# A nanobody against a Bacillus YncE family protein

The surface covered by this nanobody lay mostly in loops of its target, a YncE family protein from Bacillus sp. SM2101, and mixed hydrophobic side chains with polar groups. All structures and binding effects here were model predictions, and experiments might show something different.

Target sequence, possibly a single domain: MEILFIQSIFTPDGKLAYITNNVDGTVTVIDVNTHIVIVTIQIGSSPNIVAFTPDGKLAYVTNMGLVGQLDNTVSVIDVKTHSVIATIQVGSGPNVVAFTPDGKYAYVMNMGEFGQLDNSVSIIDVKIYSVIANVQVGDGPFVIALHLTENSPM

Starting nanobody: QVQLQESGGGLVQAGGSLRLSCAASGTGIFINAMGWYRQAPGKEREFVAAIYNNGRIDYADSVKGRFTISRDNAKNTVYLQMNSLKPEDTAVYYCAVEAFDFLRGKAEMYWGQGTQVTVSS

Backbone model:
Amino acid sequence: MEILFIQSIFTPDGKLAYITNNVDGTVTVIDVNTHIVIVTIQIGSSPNIVAFTPDGKLAYVTNMGLVGQLDNTVSVIDVKTHSVIATIQVGSGPNVVAFTPDGKYAYVMNMGEFGQLDNSVSIIDVKIYSVIANVQVGDGPFVIALHLTENSPM
Amino acid sequence: QVQLQESGGGLVQAGGSLRLSCAASGTGIFINAMGWYRQAPGKEREFVAAIYNNGRIDYADSVKGRFTISRDNAKNTVYLQMNSLKPEDTAVYYCAVEAFDFLRGKAEMYWGQGTQVTVSS
Repeated sequence: MEILFIQSIFTPDGKLAYITNNVDGTVTVIDVNTHIVIVTIQIGSSPNIVAFTPDGKLAYVTNMGLVGQLDNTVSVIDVKTHSVIATIQVGSGPNVVAFTPDGKYAYVMNMGEFGQLDNSVSIIDVKIYSVIANVQVGDGPFVIALHLTENSPM
Repeated sequence: QVQLQESGGGLVQAGGSLRLSCAASGTGIFINAMGWYRQAPGKEREFVAAIYNNGRIDYADSVKGRFTISRDNAKNTVYLQMNSLKPEDTAVYYCAVEAFDFLRGKAEMYWGQGTQVTVSS
């Protein structure tokens, strides 16, 4: 059985959907019950992937940038106010975001740029909106086995 | 594992046009970017163009305004339309794909076998 990393566009309570528009530099918020656009949030960069803190209070949006506007950041959106409250510099080519179950840390996978890969993880302290560590992810069975053991039943 | 099927290329006079294509296939991967590098005789392999899954497009300065990269997401296929070709564009063009491999937990670069483009005066 393959284990796939899936990023949800829905808030944990299932009430809102966050849709990124890479070209426009926006995030569209949709009410899931009514299917109506609530708001369109200006990010000012090329948003890609959305992840929500476990308590549903914050959205982390990765930004890789556009042609002529390179941007290796994460935008933090307050879900209640629909506003960007922080922009955090991370590594090259940010993509997958995962939170620790207690919501204290965000792990941002930096894949790198085309032809110049970077397999690193930026670790963000959610309380202070700051990178507190950058970790290189090695290419090896030890790293792969550790991930599978933590996520595999039994 | 990503498999790349390249097509296009050939001989063309200066000022002419060619279109390259590269189709990617594979399982357990997430394609982040597709594009081309090229290598002329006696030179290092150099970046040409890339298109990312978020819509970002990058071009080398030497090809801006002459080359256009595009993608058909349904076919996982990238295209390079090369217009106003010059003799200095003569090179082997390598399709390249950046993909995250979910089983290995890391990004990998996958390279095509290369396609010859020759631009005569």

Residues were numbered sequentially along each chain, without an antibody scheme. Every mutation was in the binder, and each variant was built on and compared with the reference, the best design up to then.

## 1. Y52→F

Y52 in CDR2 lay against target M64 and hydrogen-bonded to the backbone of target F114. With Y52→F introduced, predicted affinity fell, and the starting design remained the reference. The variant could not be placed reliably on the target. Phenylalanine lacks only the hydroxyl, so that group probably helped anchor CDR2.

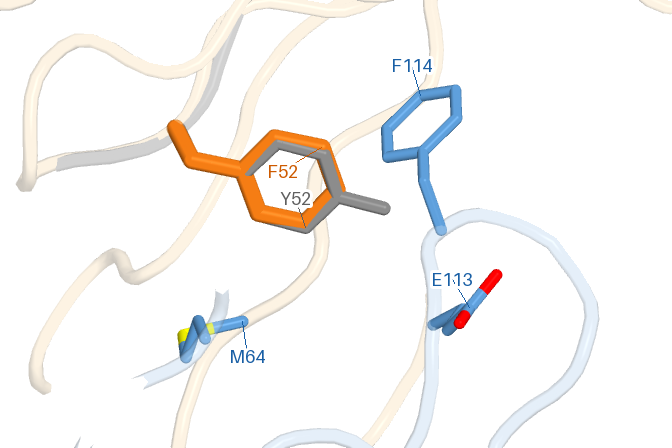
Y52→F near target M64, E113 and F114, with the variant laid onto the earlier pose (old side chain gray, new orange, target residues blue). Dashes in these pictures mark polar contacts in a single prediction; only those that persist from model to model count as bonds in the text.

## 2. I57→L

I57 in CDR2 only grazed target V67. Introducing I57→L raised predicted affinity, and this variant became the reference. L57 made no consistent target contact. Elsewhere, binder Y52 gained a hydrogen bond to target E113, while binder F100 left target F5. Any benefit was presumably indirect.

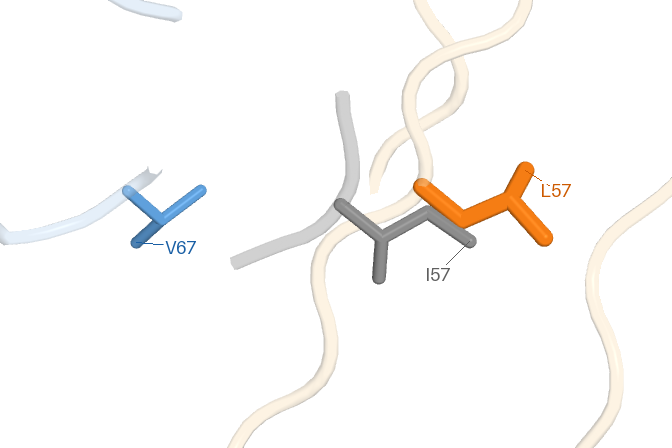
I57→L beside target V67.

## 3. R56→Y + K106→T

R56 in CDR2 formed a salt bridge with target E113, and K106 in CDR3 brushed target M109, N119 and V137. The pair seemed to diminish predicted affinity and was dropped. No dependable binding pose emerged. Tyrosine cannot supply the charge that complemented E113, a plausible cause, though K106→T may have contributed.

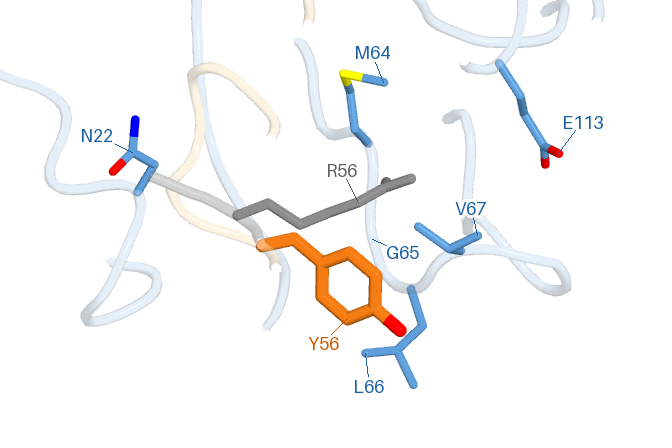
R56→Y among target N22, M64, G65, L66, V67 and E113.

## 4. G35→A + G105→L

G35 in CDR1 was in marginal contact with target F114, as was G105 in CDR3 with target V137. In the prediction, this mutant looked like a large step backward, and the reference stood. Its placement was uncertain. A methyl at 35 may have crowded F114, or leucine may have restricted a bend in CDR3.

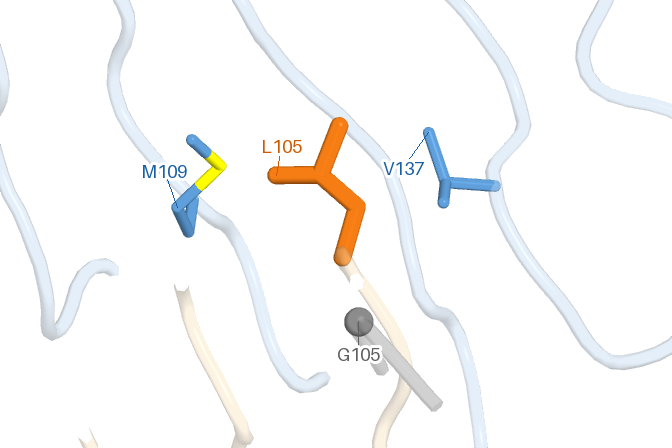
G105→L near target M109 and V137.

## 5. N32→H + E98→Q

N32 in CDR1 hydrogen-bonded to target N95 and rested on target M111, while E98 in CDR3 lay against target F114 and L117. With both mutations introduced, computed affinity rose, and both were carried forward.

H32 kept the old contacts, reached target G93 and hydrogen-bonded to the backbone of target G112. Q98 kept its packing and added hydrogen bonds to the target backbone at M111, E113 and G115. Histidine offers a broader polar surface, and glutamine can donate to carbonyls where charged glutamate cannot. Either could have accounted for the gain.

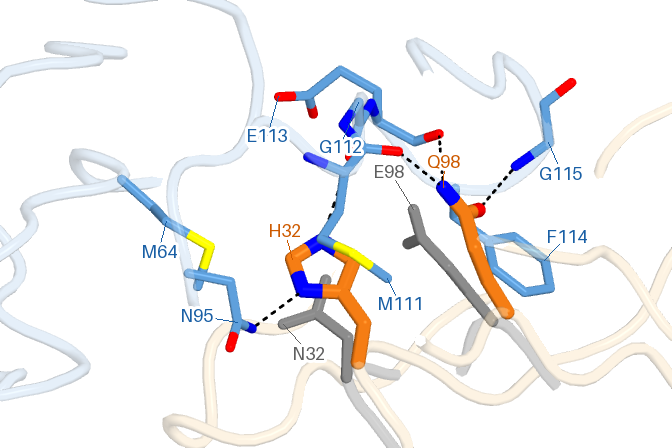
N32→H and E98→Q with target M64, N95 and M111 through G115.

## 6. G28→Y + A107→V

G28 in CDR1 had no lasting target contact. A107 in CDR3 touched target M111 and hydrogen-bonded through its backbone to target N119. Introducing the pair raised modelled affinity, making this the new reference.

V107 retained those contacts and also packed against target L117 and N119, while Y28 stayed off the target. Binder N54 gained a hydrogen bond to the backbone of target S46. Fuller hydrophobic packing by valine was the likelier explanation, although it was not tested alone.

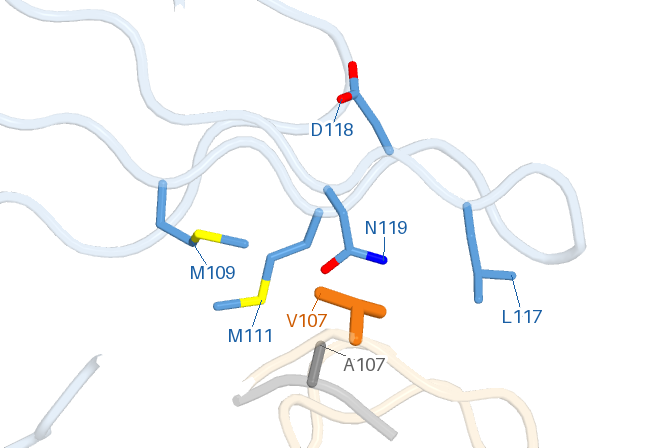
A107→V among target M109, M111, L117, D118 and N119.

## 7. H32→N + V107→A

These mutations restored two starting residues. H32 had contacted target G93, N95, M111 and G112, and V107 target M111, L117 and N119. The reversions seemed to diminish predicted affinity, so H32 and V107 stayed.

N32 held only target N95 and M111, and A107 only its backbone bond to N119. Binder N53 also lost hydrogen bonds to target N48 and N95. At least one of the larger side chains apparently mattered.

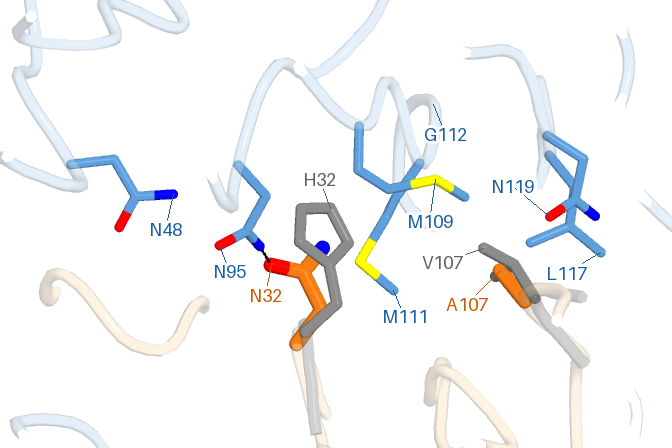
H32→N and V107→A with target N48, N95, M109, M111, G112, L117 and N119.

## 8. F102→L + K106→S

In CDR3, F102 had no stable contact, while K106 now lay on target G138 and formed a salt bridge with target D139. The mutant looked like a wash in predicted affinity and was not kept. L102 packed on target F5, and S106 merely skimmed target N119. Either the salt bridge was worth little or the new packing offset its loss.

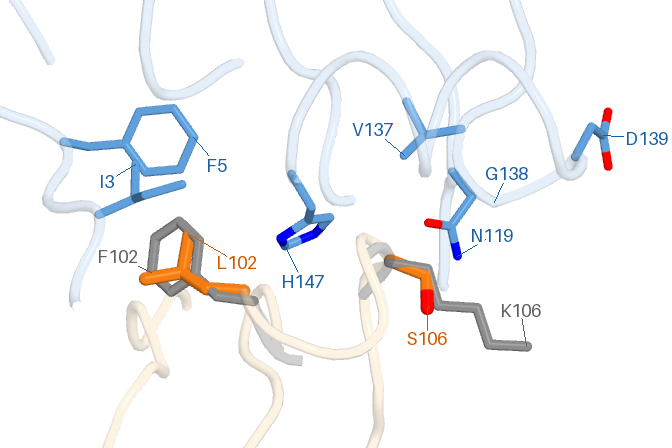
F102→L and K106→S with target I3, F5, N119, V137, G138, D139 and H147.

## 9. H32→N + G35→I

H32 bridged target N95 and G112 with hydrogen bonds, and G35 sat at the edge of target F114. With these mutations introduced, predicted affinity fell sharply, and the reference was unchanged. The complex had no trustworthy pose. Variant 7 had retained one with N32, whereas both variants that enlarged G35 lost theirs, suggesting that F114 needed the space.

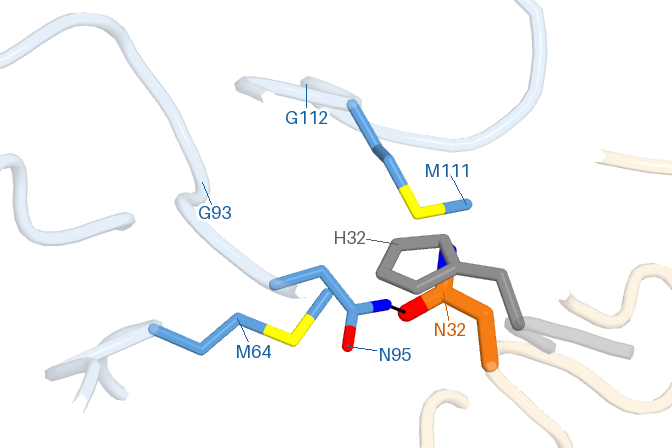
H32→N with target M64, G93, N95, M111 and G112.

## 10. I29→L

I29 in CDR1 made no persistent contact with the target. Introducing I29→L kept computed affinity about level, and I29 was retained. Leucine was similarly unengaged, although binder M109 regained contact with target G115. Exchanging similar side chains outside the interface probably changed little.

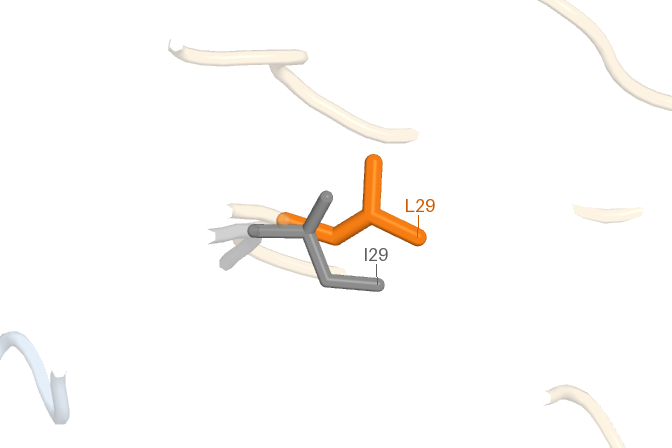
I29→L, with no target residue close enough to be drawn.

## 11. G55→V

G55 in CDR2 lightly touched target N22. G55→V seemed to diminish modelled affinity and was set aside.

V55 packed against target N22, V23 and L66, but binder N53 lost its hydrogen bonds to target N48 and N95, and binder N54 its backbone bond to N22. Branched valine probably distorted the turn, costing more in polar contacts than it added in packing.

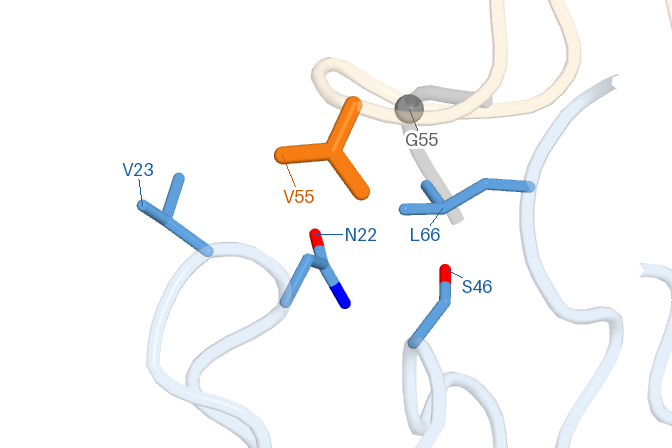
G55→V near target N22, V23, S46 and L66, with the old binder laid onto the new pose.

## 12. F30→L + D58→H

F30 in CDR1 lay on target N95, V96 and M111, and D58 in CDR2 on target V67. This mutant looked like an improvement in predicted affinity and became the reference.

L30 kept V96 and M111, and H58 stayed on V67. Binder Y52 gained packing on target E113, and binder R56 on target S46. Leucine may have fitted more easily, or removing a negative charge beside nonpolar V67 may have helped. The contacts did not settle which.

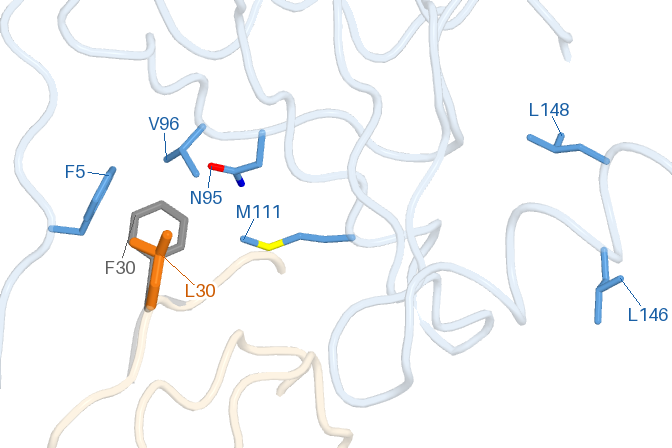
F30→L with target F5, N95, V96, M111, L146 and L148.

## 13. H32→N + K106→L

H32 still engaged target G93, N95, M111 and G112, while K106 only brushed target N119 and V137. With the two mutations introduced, predicted affinity dropped steeply, and neither was kept.

N32 again lost G93 and G112, and binder N53 lost its bond to N95. L106 lay against target G138 and D139, where a hydrocarbon side chain could not complement the acid. Both changes may have hurt.

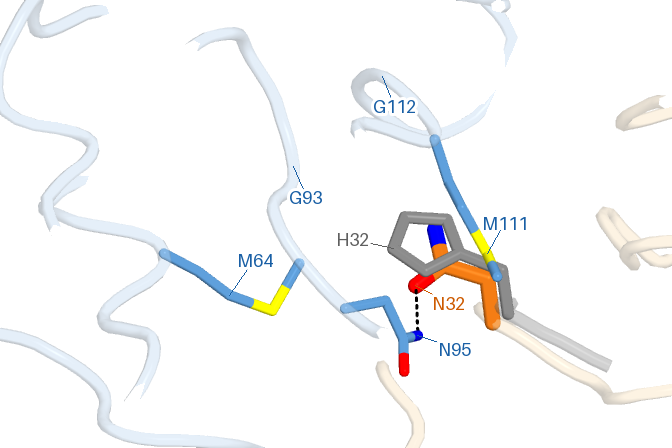
H32→N beside target M64, G93, N95, M111 and G112.

## 14. Q98→M

Q98 hydrogen-bonded to the target backbone at M111, E113 and G115 and packed on target F114 and L117. Introducing Q98→M left expected affinity about the same, so glutamine stayed.

M98 packed along target M111 through F114 and on L117, without those hydrogen bonds. Packing evidently could replace them, hinting that any benefit of E98→Q came partly from removing the charge.

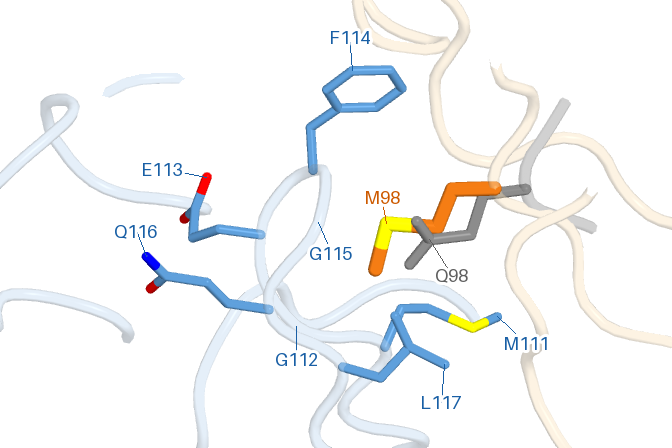
Q98→M against target M111 through L117.

## 15. G26→T + Y28→F

Neither G26 nor Y28 in CDR1 touched the target consistently. The pair seemed to leave predicted affinity intact and was not adopted. T26 and F28 also stayed clear, so the tyrosine hydroxyl probably had little role.

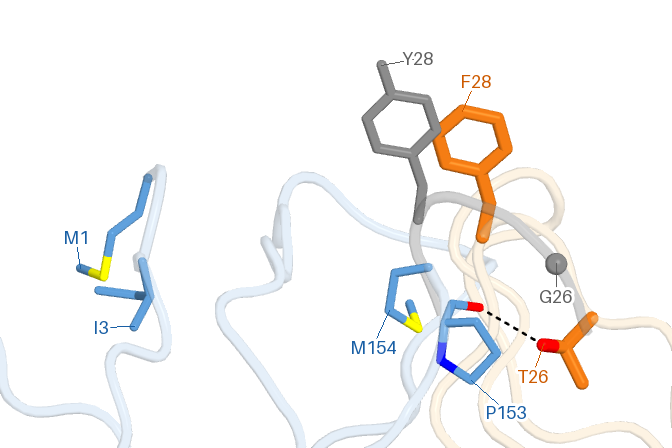
G26→T and Y28→F with target M1, I3, P153 and M154.

## The resulting design

Variant 12 was the best overall, carrying G28→Y + F30→L + N32→H + I57→L + D58→H + E98→Q + A107→V. Its predicted binding was far better than that of the starting design, and its interface was modelled with confidence.

Final sequence: QVQLQESGGGLVQAGGSLRLSCAASGTYILIHAMGWYRQAPGKEREFVAAIYNNGRLHYADSVKGRFTISRDNAKNTVYLQMNSLKPEDTAVYYCAVQAFDFLRGKVEMYWGQGTQVTVSS

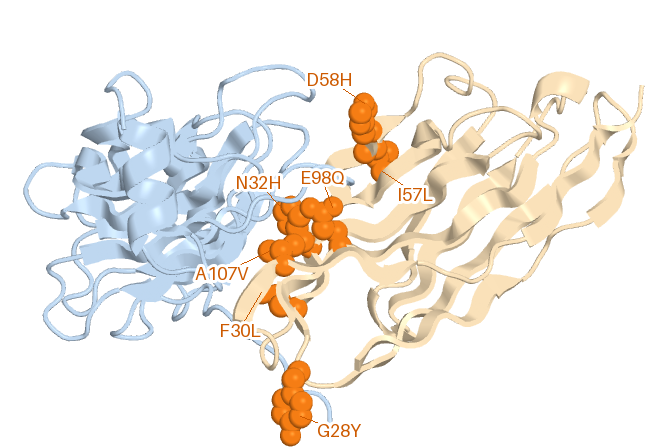
The final complex, with the target pale blue, the binder pale orange and side chains that differ from the start as orange spheres.

## What the predictions favored

The interface centered on target F114, enclosed by binder A33, Y37, F47, A50, A96, Q98 and M109. The predictions favored glycine at neighboring position 35 and an uncharged side chain, glutamine or methionine, at 98. Target M111 was covered by binder L30, H32, F100 and V107. The better designs had histidine at 32 and compact hydrophobic residues at 30 and 107, although none of these was tested singly.

CDR2 was best left largely polar, with the Y52 hydroxyl near target E113 and F114, R56 opposite E113, and N53 and N54 hydrogen-bonding to target N22, S46, N48 and N95. Positions 26, 28 and 29 tolerated modest changes. The predictions argued against phenylalanine at 52 and valine at 55 and, from paired mutations only, against enlarging G35, returning to asparagine at 32 or giving up the charge at 56.